# Helices Against a Ferredoxin Surface: Phe88, Glu53 and the Loops Between

The target is the 2Fe-2S ferredoxin-type domain-containing protein from Betaproteobacteria bacterium, and the binder is a 63-residue helical miniprotein.

Target sequence: MGPRHQSGWGLCRLMIKLFFIQPDGAIREAMAQNGQTLLSAAQEAGIEGLVAECGGNCTCATCHCFIEPAHAKEMFEPSEEEEAMLGFTAIPREEHSRLACQIVVEYFMDGLRVYLPERQF

Starting binder sequence: NYWFDLARNAKSKEEVRRIQKIYRKKIVKEVKRQEELGASEEEIEAMRDEYRRFMRIVMYRLQ

All structures and all binding outcomes described here are computed, and none has been measured.

## Helix 2 and Helix 3 Around Phe88

The starting design is the first template. The first trial changes glutamine 20 to arginine and tyrosine 51 to valine, and the pair is predicted to be strongly deleterious. In the template, Gln20 on helix 2 only grazes the target's Cys54 and Cys60, while Tyr51 on helix 3 lies against the target's Phe88. With both substitutions, the model no longer settles on one placement of the binder, so no new contacts can be read. Valine is smaller than tyrosine and not aromatic, which may leave Phe88 poorly covered, but the two changes cannot be separated here. The template stays as it is.

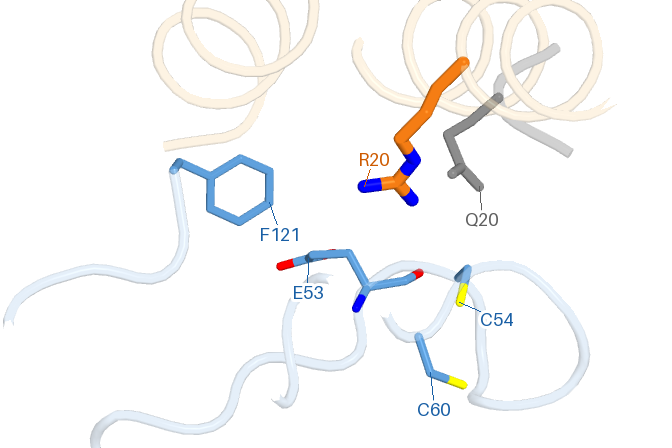
Glutamine 20 to arginine, with the old side chain in gray, the new one in orange and the target's Glu53, Cys54, Cys60 and Phe121 in blue. Only one of the repeated predictions is pictured each time, with dashes for its possible hydrogen bonds; the description keeps to bonds found in a majority of the models.

The next trial makes one substitution, tyrosine 51 to leucine. It ranks worse in the calculation, though not drastically so. Leucine is hydrophobic and fairly large, yet the predicted complex again lacks a settled arrangement. Because nothing else changes, the loss belongs to this position: a greasy side chain alone does not seem to replace the aromatic, polar-tipped tyrosine facing Phe88. The starting design remains the template.

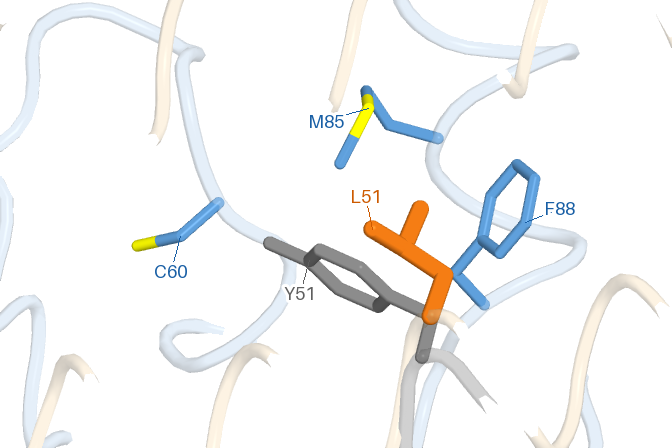
Tyrosine 51 to leucine, shown with the target's Cys60, Met85 and Phe88.

Lysine 21 to histidine and valine 28 to tryptophan come together in the third trial, and the combination is disfavored by the calculation. Both residues are on helix 2. Lys21 has no steady contact with the target, whereas Val28 packs against the target's Phe88. No reliable placement emerges for the new pair. Tryptophan is much bulkier than valine, so crowding is a reasonable inference, although histidine 21 may contribute. The template is unchanged.

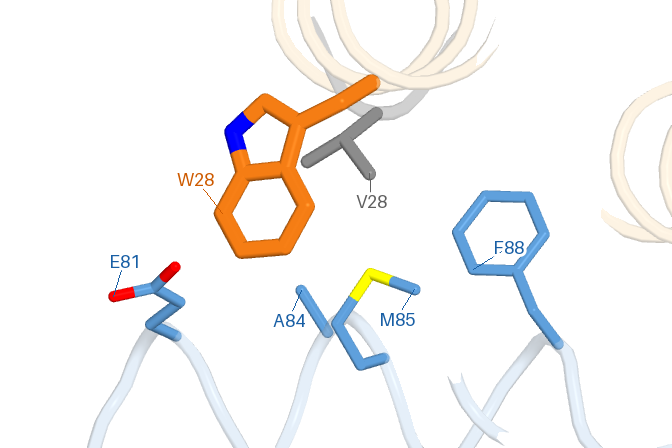
Valine 28 to tryptophan, shown with the target's Glu81, Ala84, Met85 and Phe88.

## Helix 2 Beside Glu53 and Thr59

Here glutamine 20 becomes serine and glutamate 35 becomes alanine, and computed binding goes up. Ser20 hydrogen-bonds to the target's Glu53, where Gln20 had made only slight contact with its cysteine neighbors. Position 35 touches nothing steadily before or after. Elsewhere, the binder's Arg24 gains a salt bridge with Glu53. The new polar contacts with an acidic residue plausibly explain the gain, but the trial does not isolate serine from alanine. Both substitutions enter the template.

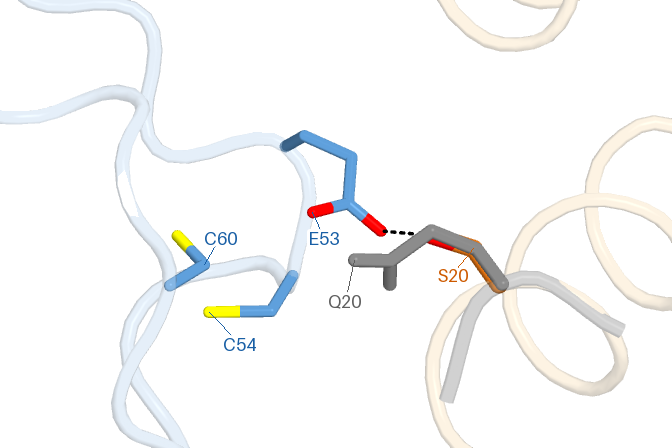
Glutamine 20 to serine, shown with the target's Glu53, Cys54 and Cys60.

Three substitutions follow at once: serine 20 to alanine, arginine 24 to aspartate and arginine 56 to asparagine. Together they are predicted to impair binding severely. Before the change, Ser20 bonds to the target's Glu53; Arg24 forms its salt bridge there, hydrogen-bonds to the backbone of Thr59 and packs on Cys60 and Met85; and Arg56, on helix 3, packs on Phe121. Afterwards the model finds no dependable pose. Aspartate would bring negative charge toward the negative Glu53, a likely source of trouble, but the blame cannot be divided among the three. The template keeps its serine and both arginines.

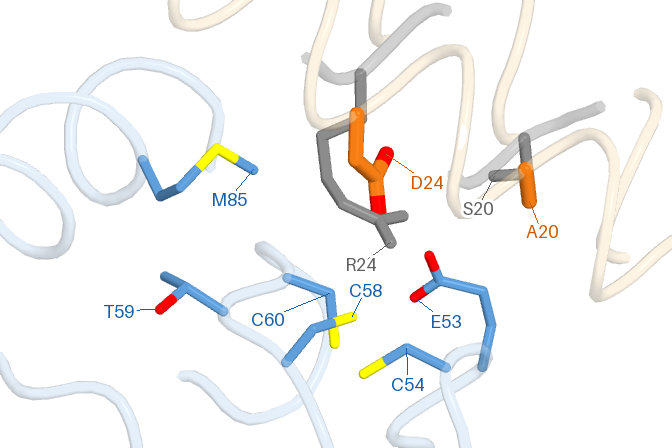
Serine 20 to alanine and arginine 24 to aspartate, shown with the target's Glu53, Cys54, Cys58, Thr59, Cys60 and Met85.

## Helix 3 Along Glu53 and Val51

Methionine 55 to isoleucine is tried alone, and it is predicted to be beneficial. This helix 3 residue packs on the target's Glu53 both before and after. One hydrophobic side chain replaces another, and the listed contacts do not explain why isoleucine ranks better. The credit, however, is clearly its own, and Ile55 joins the template.

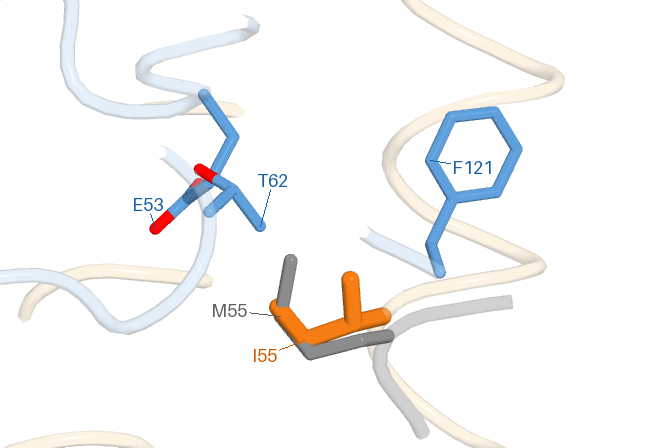
Methionine 55 to isoleucine, shown with the target's Glu53, Thr62 and Phe121.

The following trial combines alanine 7 to valine, arginine 24 to serine and methionine 59 to isoleucine. The set ranks better than the template. Val7, on helix 1, has no steady target contact, as was true of the alanine. Ser24 gives up arginine's salt bridge with Glu53 and merely brushes Thr59, while Ile59 keeps methionine's packing on Val51, Glu53 and Phe121. Around them, the binder's Val28 now reaches Met85, Tyr51 hydrogen-bonds to the backbone of Ala61 and Val58 packs on Glu53, though Lys32 loses a salt bridge with Glu80. The gained contacts may outweigh the lost charge pairs, but no single substitution can claim the improvement. All three are carried forward.

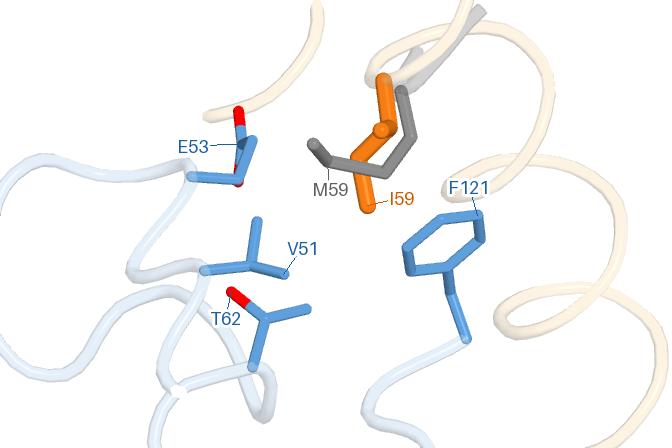
Methionine 59 to isoleucine, shown with the target's Val51, Glu53, Thr62 and Phe121.

## The Gly87 to Ala90 Stretch

Isoleucine 27 to histidine, tyrosine 51 to phenylalanine and arginine 52 to leucine make up this trial, and the result is predicted to be strongly deleterious. Position 27 touches the target's Phe88 only lightly with either side chain. Phe51 still packs on Phe88 but lacks the hydroxyl, and the hydrogen bond to the Ala61 backbone disappears. Arg52 had hydrogen-bonded to the backbones of Gly87 and Thr89; Leu52 packs on Ala90 instead. Ser20 also loses its bond to Glu53, while Arg48 trades packing on Gly87 for a hydrogen bond to the Thr89 backbone. Lost polar contacts are a plausible cause, shared among the substitutions. The template stands.

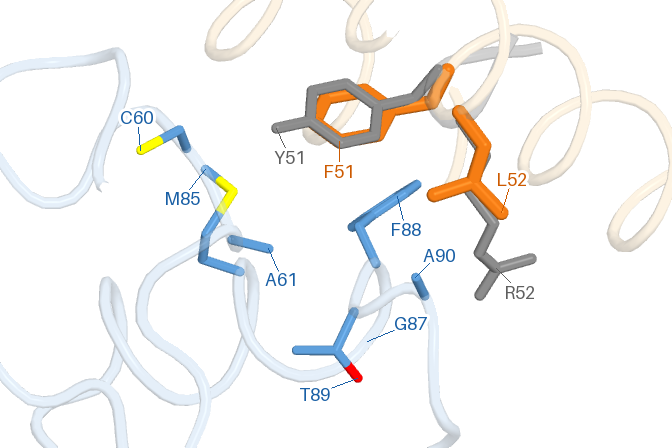
Tyrosine 51 to phenylalanine and arginine 52 to leucine, shown with the target's Cys60, Ala61, Met85, Gly87, Phe88, Thr89 and Ala90.

Arginine 52 to glutamine arrives with arginine 56 to lysine, and computed binding goes down sharply. Gln52 hydrogen-bonds to the backbone of Phe88 and packs on Ala90, but arginine's bonds to the Gly87 and Thr89 backbones are gone. Lys56 still packs on Phe121, and the closeness of like charges between Arg56 and the target's Arg119 is no longer seen. Glutamine is shorter and uncharged, so it may be an incomplete stand-in for arginine, though lysine 56 changes alongside it. Neither substitution is kept.

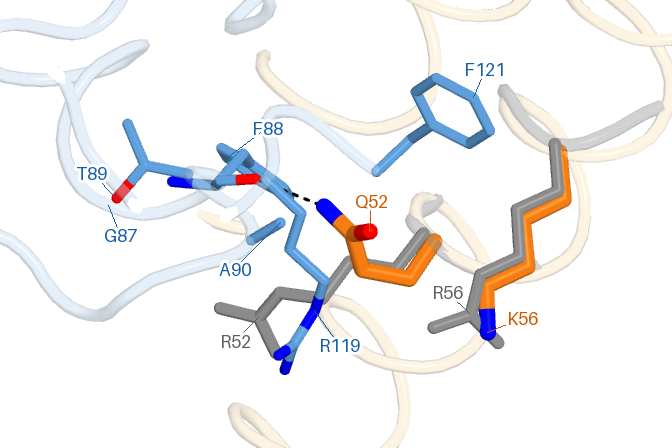
Arginine 52 to glutamine and arginine 56 to lysine, shown with the target's Gly87, Phe88, Thr89, Ala90, Arg119 and Phe121.

Tyrosine 51 to alanine and arginine 52 to methionine are tested as a pair, which the calculation strongly disfavors. The template's Tyr51 packs on Phe88 and bonds to the Ala61 backbone, while Arg52 holds the backbones of Gly87 and Thr89. The altered binder has no well-defined place on the target. Alanine removes the aromatic ring and methionine removes the charge, so the loss of both anchors is a fair inference. The template does not change.

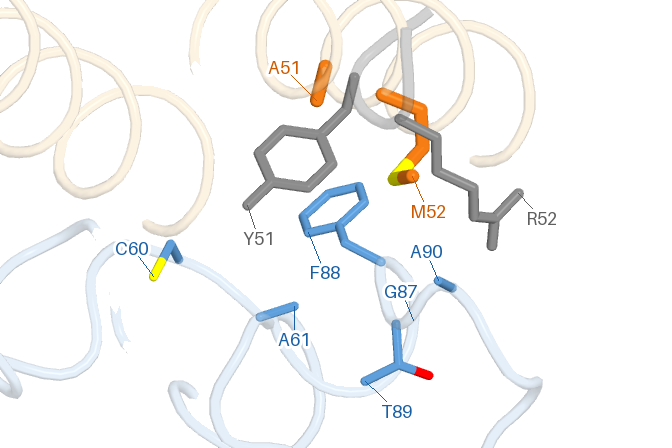
Tyrosine 51 to alanine and arginine 52 to methionine, shown with the target's Cys60, Ala61, Gly87, Phe88, Thr89 and Ala90.

## Helix 2 Between Thr59 and Phe88

Serine 24 to histidine is a lone substitution, and it ranks far worse by computation. Judged only at its own position, this is surprising: His24 hydrogen-bonds to the target's Glu53 and packs on Cys60, where Ser24 scarcely meets Thr59. Its neighbors pay, however. Ser20 loses its hydrogen bond to Glu53, and Tyr51 loses its bond to the Ala61 backbone. The larger ring probably disturbs an arrangement that small serine allows. Serine stays in the template.

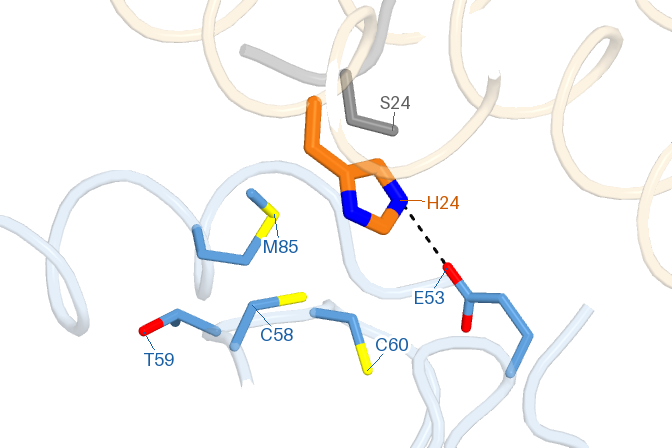
Serine 24 to histidine, shown with the target's Glu53, Cys58, Thr59, Cys60 and Met85.

With valine 31 to tyrosine, again alone, binding is predicted to be much weaker. Both side chains pack on the target's Phe88, so the local contact survives. Farther along, Arg48 no longer packs on Gly87 and Arg52 loses its hydrogen bond to the Gly87 backbone. Tyrosine's extra bulk may push helix 3 contacts out of register. Val31 is retained.

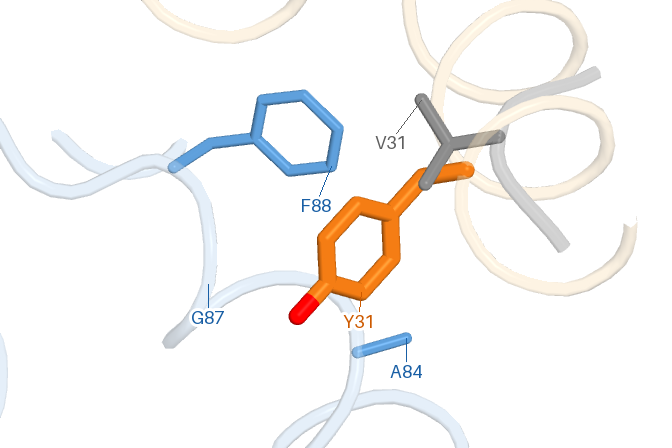
Valine 31 to tyrosine, shown with the target's Ala84, Gly87 and Phe88.

## The End of Helix 3 at Glu53 and Phe121

Valine 16 to isoleucine and leucine 62 to lysine are introduced together, and the pair is predicted to improve binding. Position 16, on helix 2, makes no steady contact in either form. At position 62, on helix 3, leucine had just touched the target's Glu53; Lys62 forms a salt bridge with it and hydrogen-bonds to its backbone. Opposite charges make lysine the likelier contributor, although isoleucine 16 is not ruled out. Both enter the template.

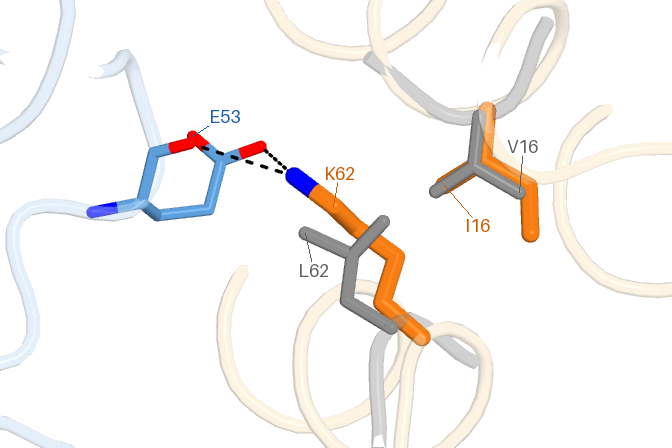
Valine 16 to isoleucine and leucine 62 to lysine, shown with the target's Glu53.

Next come serine 24 to histidine, isoleucine 59 to methionine and lysine 62 to leucine, a set predicted to be strongly deleterious. In the current template, Ser24 hydrogen-bonds to the Thr59 backbone; His24 instead bonds to Glu53 and packs on Cys60. Met59 packs on the same target residues as Ile59, and Leu62 gives up both of lysine's polar contacts with Glu53. Histidine 24 already did badly alone in an earlier template, and the loss of charge pairing at 62 may add to the damage. The template holds.

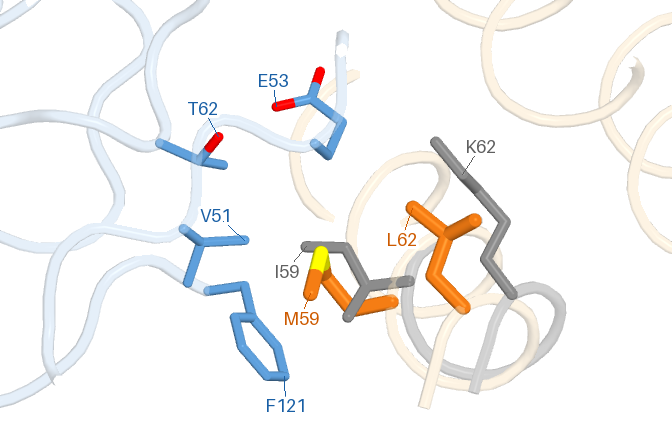
Isoleucine 59 to methionine and lysine 62 to leucine, shown with the target's Val51, Glu53, Thr62 and Phe121.

Serine 24 to glycine, tyrosine 60 to arginine and lysine 62 to arginine are then combined, and the trio ranks far worse in the calculation. Gly24 has no side chain to hydrogen-bond to the Thr59 backbone. Tyr60 packs on the target's Phe121, but Arg60 makes no steady contact. Arg62 keeps the salt bridge with Glu53 yet loses lysine's bond to its backbone. New hydrogen bonds from Arg17, Tyr51 and Arg52 do not rescue the prediction. Replacing an aromatic residue with a charged one beside Phe121 is a plausible weakness, but not an isolated one. All three changes are dropped.

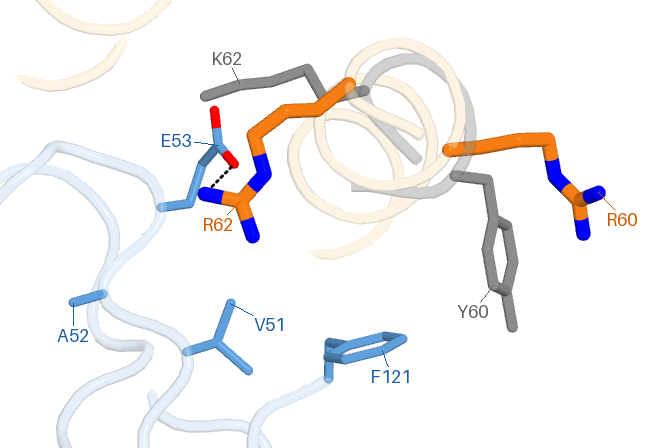
Tyrosine 60 to arginine and lysine 62 to arginine, shown with the target's Val51, Ala52, Glu53 and Phe121.

## Arg52, Arg56 and Their Neighbors

Arginine 52 to glutamine returns, now with arginine 56 to aspartate, and is predicted to impair binding severely. On paper, a negative Asp56 could suit the target's positive Arg119, which lies near the template's Arg56. The model nevertheless offers no trustworthy pose, so no such pairing can be claimed. Losing Arg52's hydrogen bonds to the Gly87 and Thr89 backbones may matter more, but the pair leaves this open. Both arginines remain.

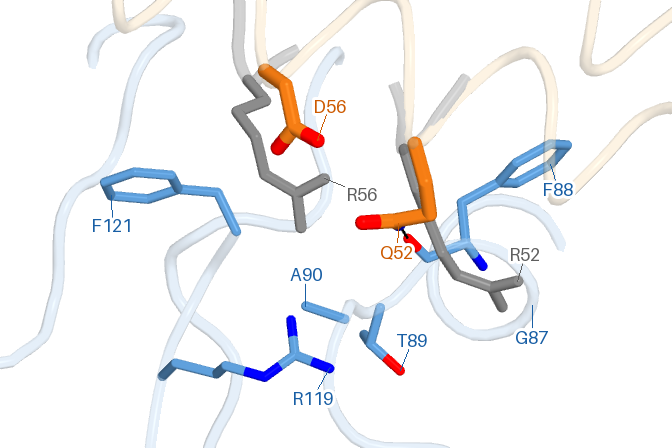
Arginine 52 to glutamine and arginine 56 to aspartate, shown with the target's Gly87, Phe88, Thr89, Ala90, Arg119 and Phe121.

A much subtler substitution, valine 31 to isoleucine, is tried alone. It too is strongly disfavored by the calculation. Ile31 still packs on Phe88, but Ser20 loses its bond to Glu53, Ser24 loses its bond to the Thr59 backbone, and Val28 shifts from Met85 to Ala84. Tyr51 and Arg52 gain backbone hydrogen bonds without rescuing the result. Even a slightly larger side chain seems too much here. Valine stays.

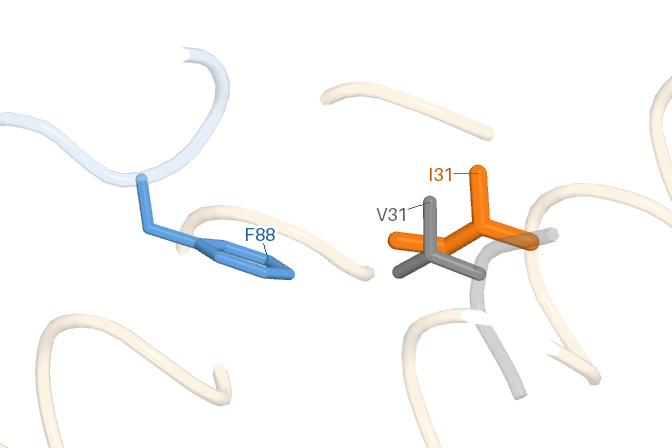
Valine 31 to isoleucine, shown with the target's Phe88.

Lysine 25 to glycine, tyrosine 51 to phenylalanine and tyrosine 60 to lysine form the next set, and computed binding drops heavily. Lys25 had only skimmed Thr59, and Gly25 makes no steady contact. Phe51 packs on Cys60, Met85 and Phe88 but cannot keep tyrosine's hydrogen bond to the Ala61 backbone. Lys60 loses the packing on Phe121. Lost aromatic and polar contacts fit the outcome, though the trial cannot apportion it. The template is untouched.

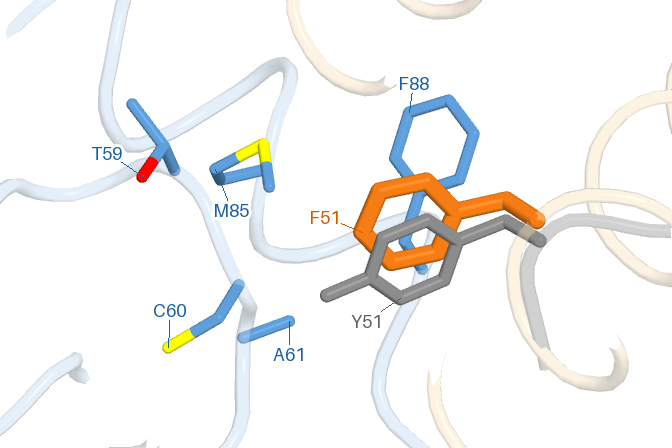
Tyrosine 51 to phenylalanine, shown with the target's Thr59, Cys60, Ala61, Met85 and Phe88.

Arginine 56 to asparagine is paired with glutamine 63 to asparagine, and the double substitution ranks worse by a plain margin. Asn56 still packs on Phe121 and removes the like charge near Arg119, while position 63, in the terminal loop, has no steady contact either way. Relieving the apparent repulsion brings no predicted benefit, and the contacts do not explain why. The template is kept, and it is the best design overall, predicted to bind far better than the starting one.

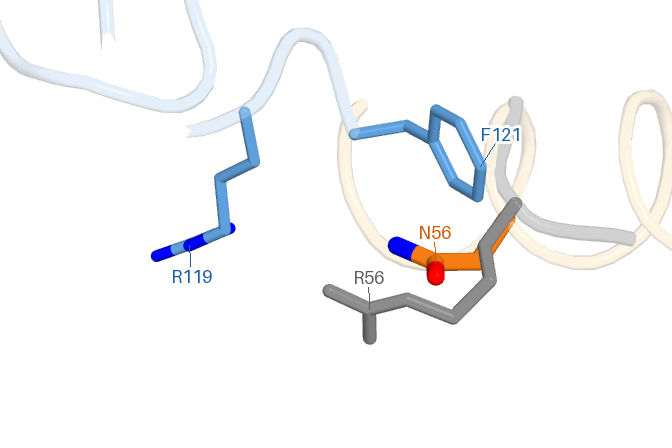
Arginine 56 to asparagine, shown with the target's Arg119 and Phe121.

Final binder sequence: NYWFDLVRNAKSKEEIRRISKIYSKKIVKEVKRQAELGASEEEIEAMRDEYRRFIRIVIYRKQ

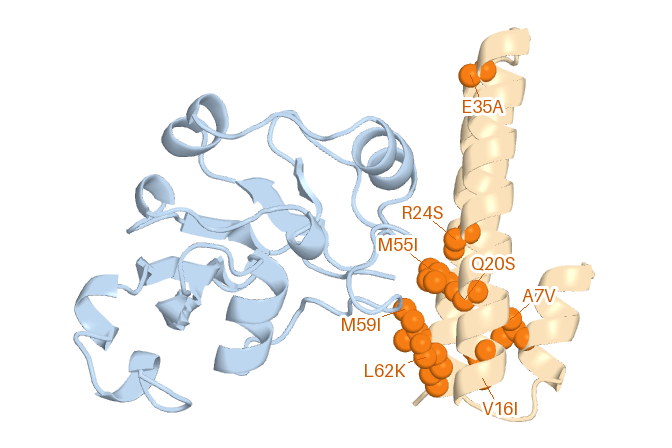
The whole final complex, with the target in pale blue, the binder in pale orange and the side chains that differ from the start as orange spheres.

## What This Target Wants From a Binder

The predictions favor a compact hydrophobic face against the target's Phe88. Valine 31 has the clearest case, since both isoleucine and tyrosine fail there alone. Ile27 and Val28 complete that face, and their larger or more polar replacements do poorly, though only in combinations. Tyrosine suits position 51 because it offers both a ring for Phe88 and a hydrogen bond to the Ala61 backbone. Leucine fails there alone; valine, alanine and phenylalanine fail in company.

Arginine is favored at 52, where it holds the backbones of Gly87 and Thr89. Leucine, glutamine and methionine all accompany large predicted losses, but never alone. Arginine 56 also looks worth keeping despite its nearness to Arg119, with the same caution.

Around Glu53, the predictions favor small polar serine at 20 and positive lysine at 62, though both arrived with partners. Position 24 favors serine, and histidine is a clear choice to avoid. Isoleucine at 55 is supported by its own trial, while isoleucine at 59 rests on combined evidence. Tyrosine 60 appears useful against Phe121, where arginine and lysine lose contact. The broader lesson is to judge a substitution by its neighbors as well as itself: a side chain can gain contacts of its own and still upset the hydrogen bonds around it.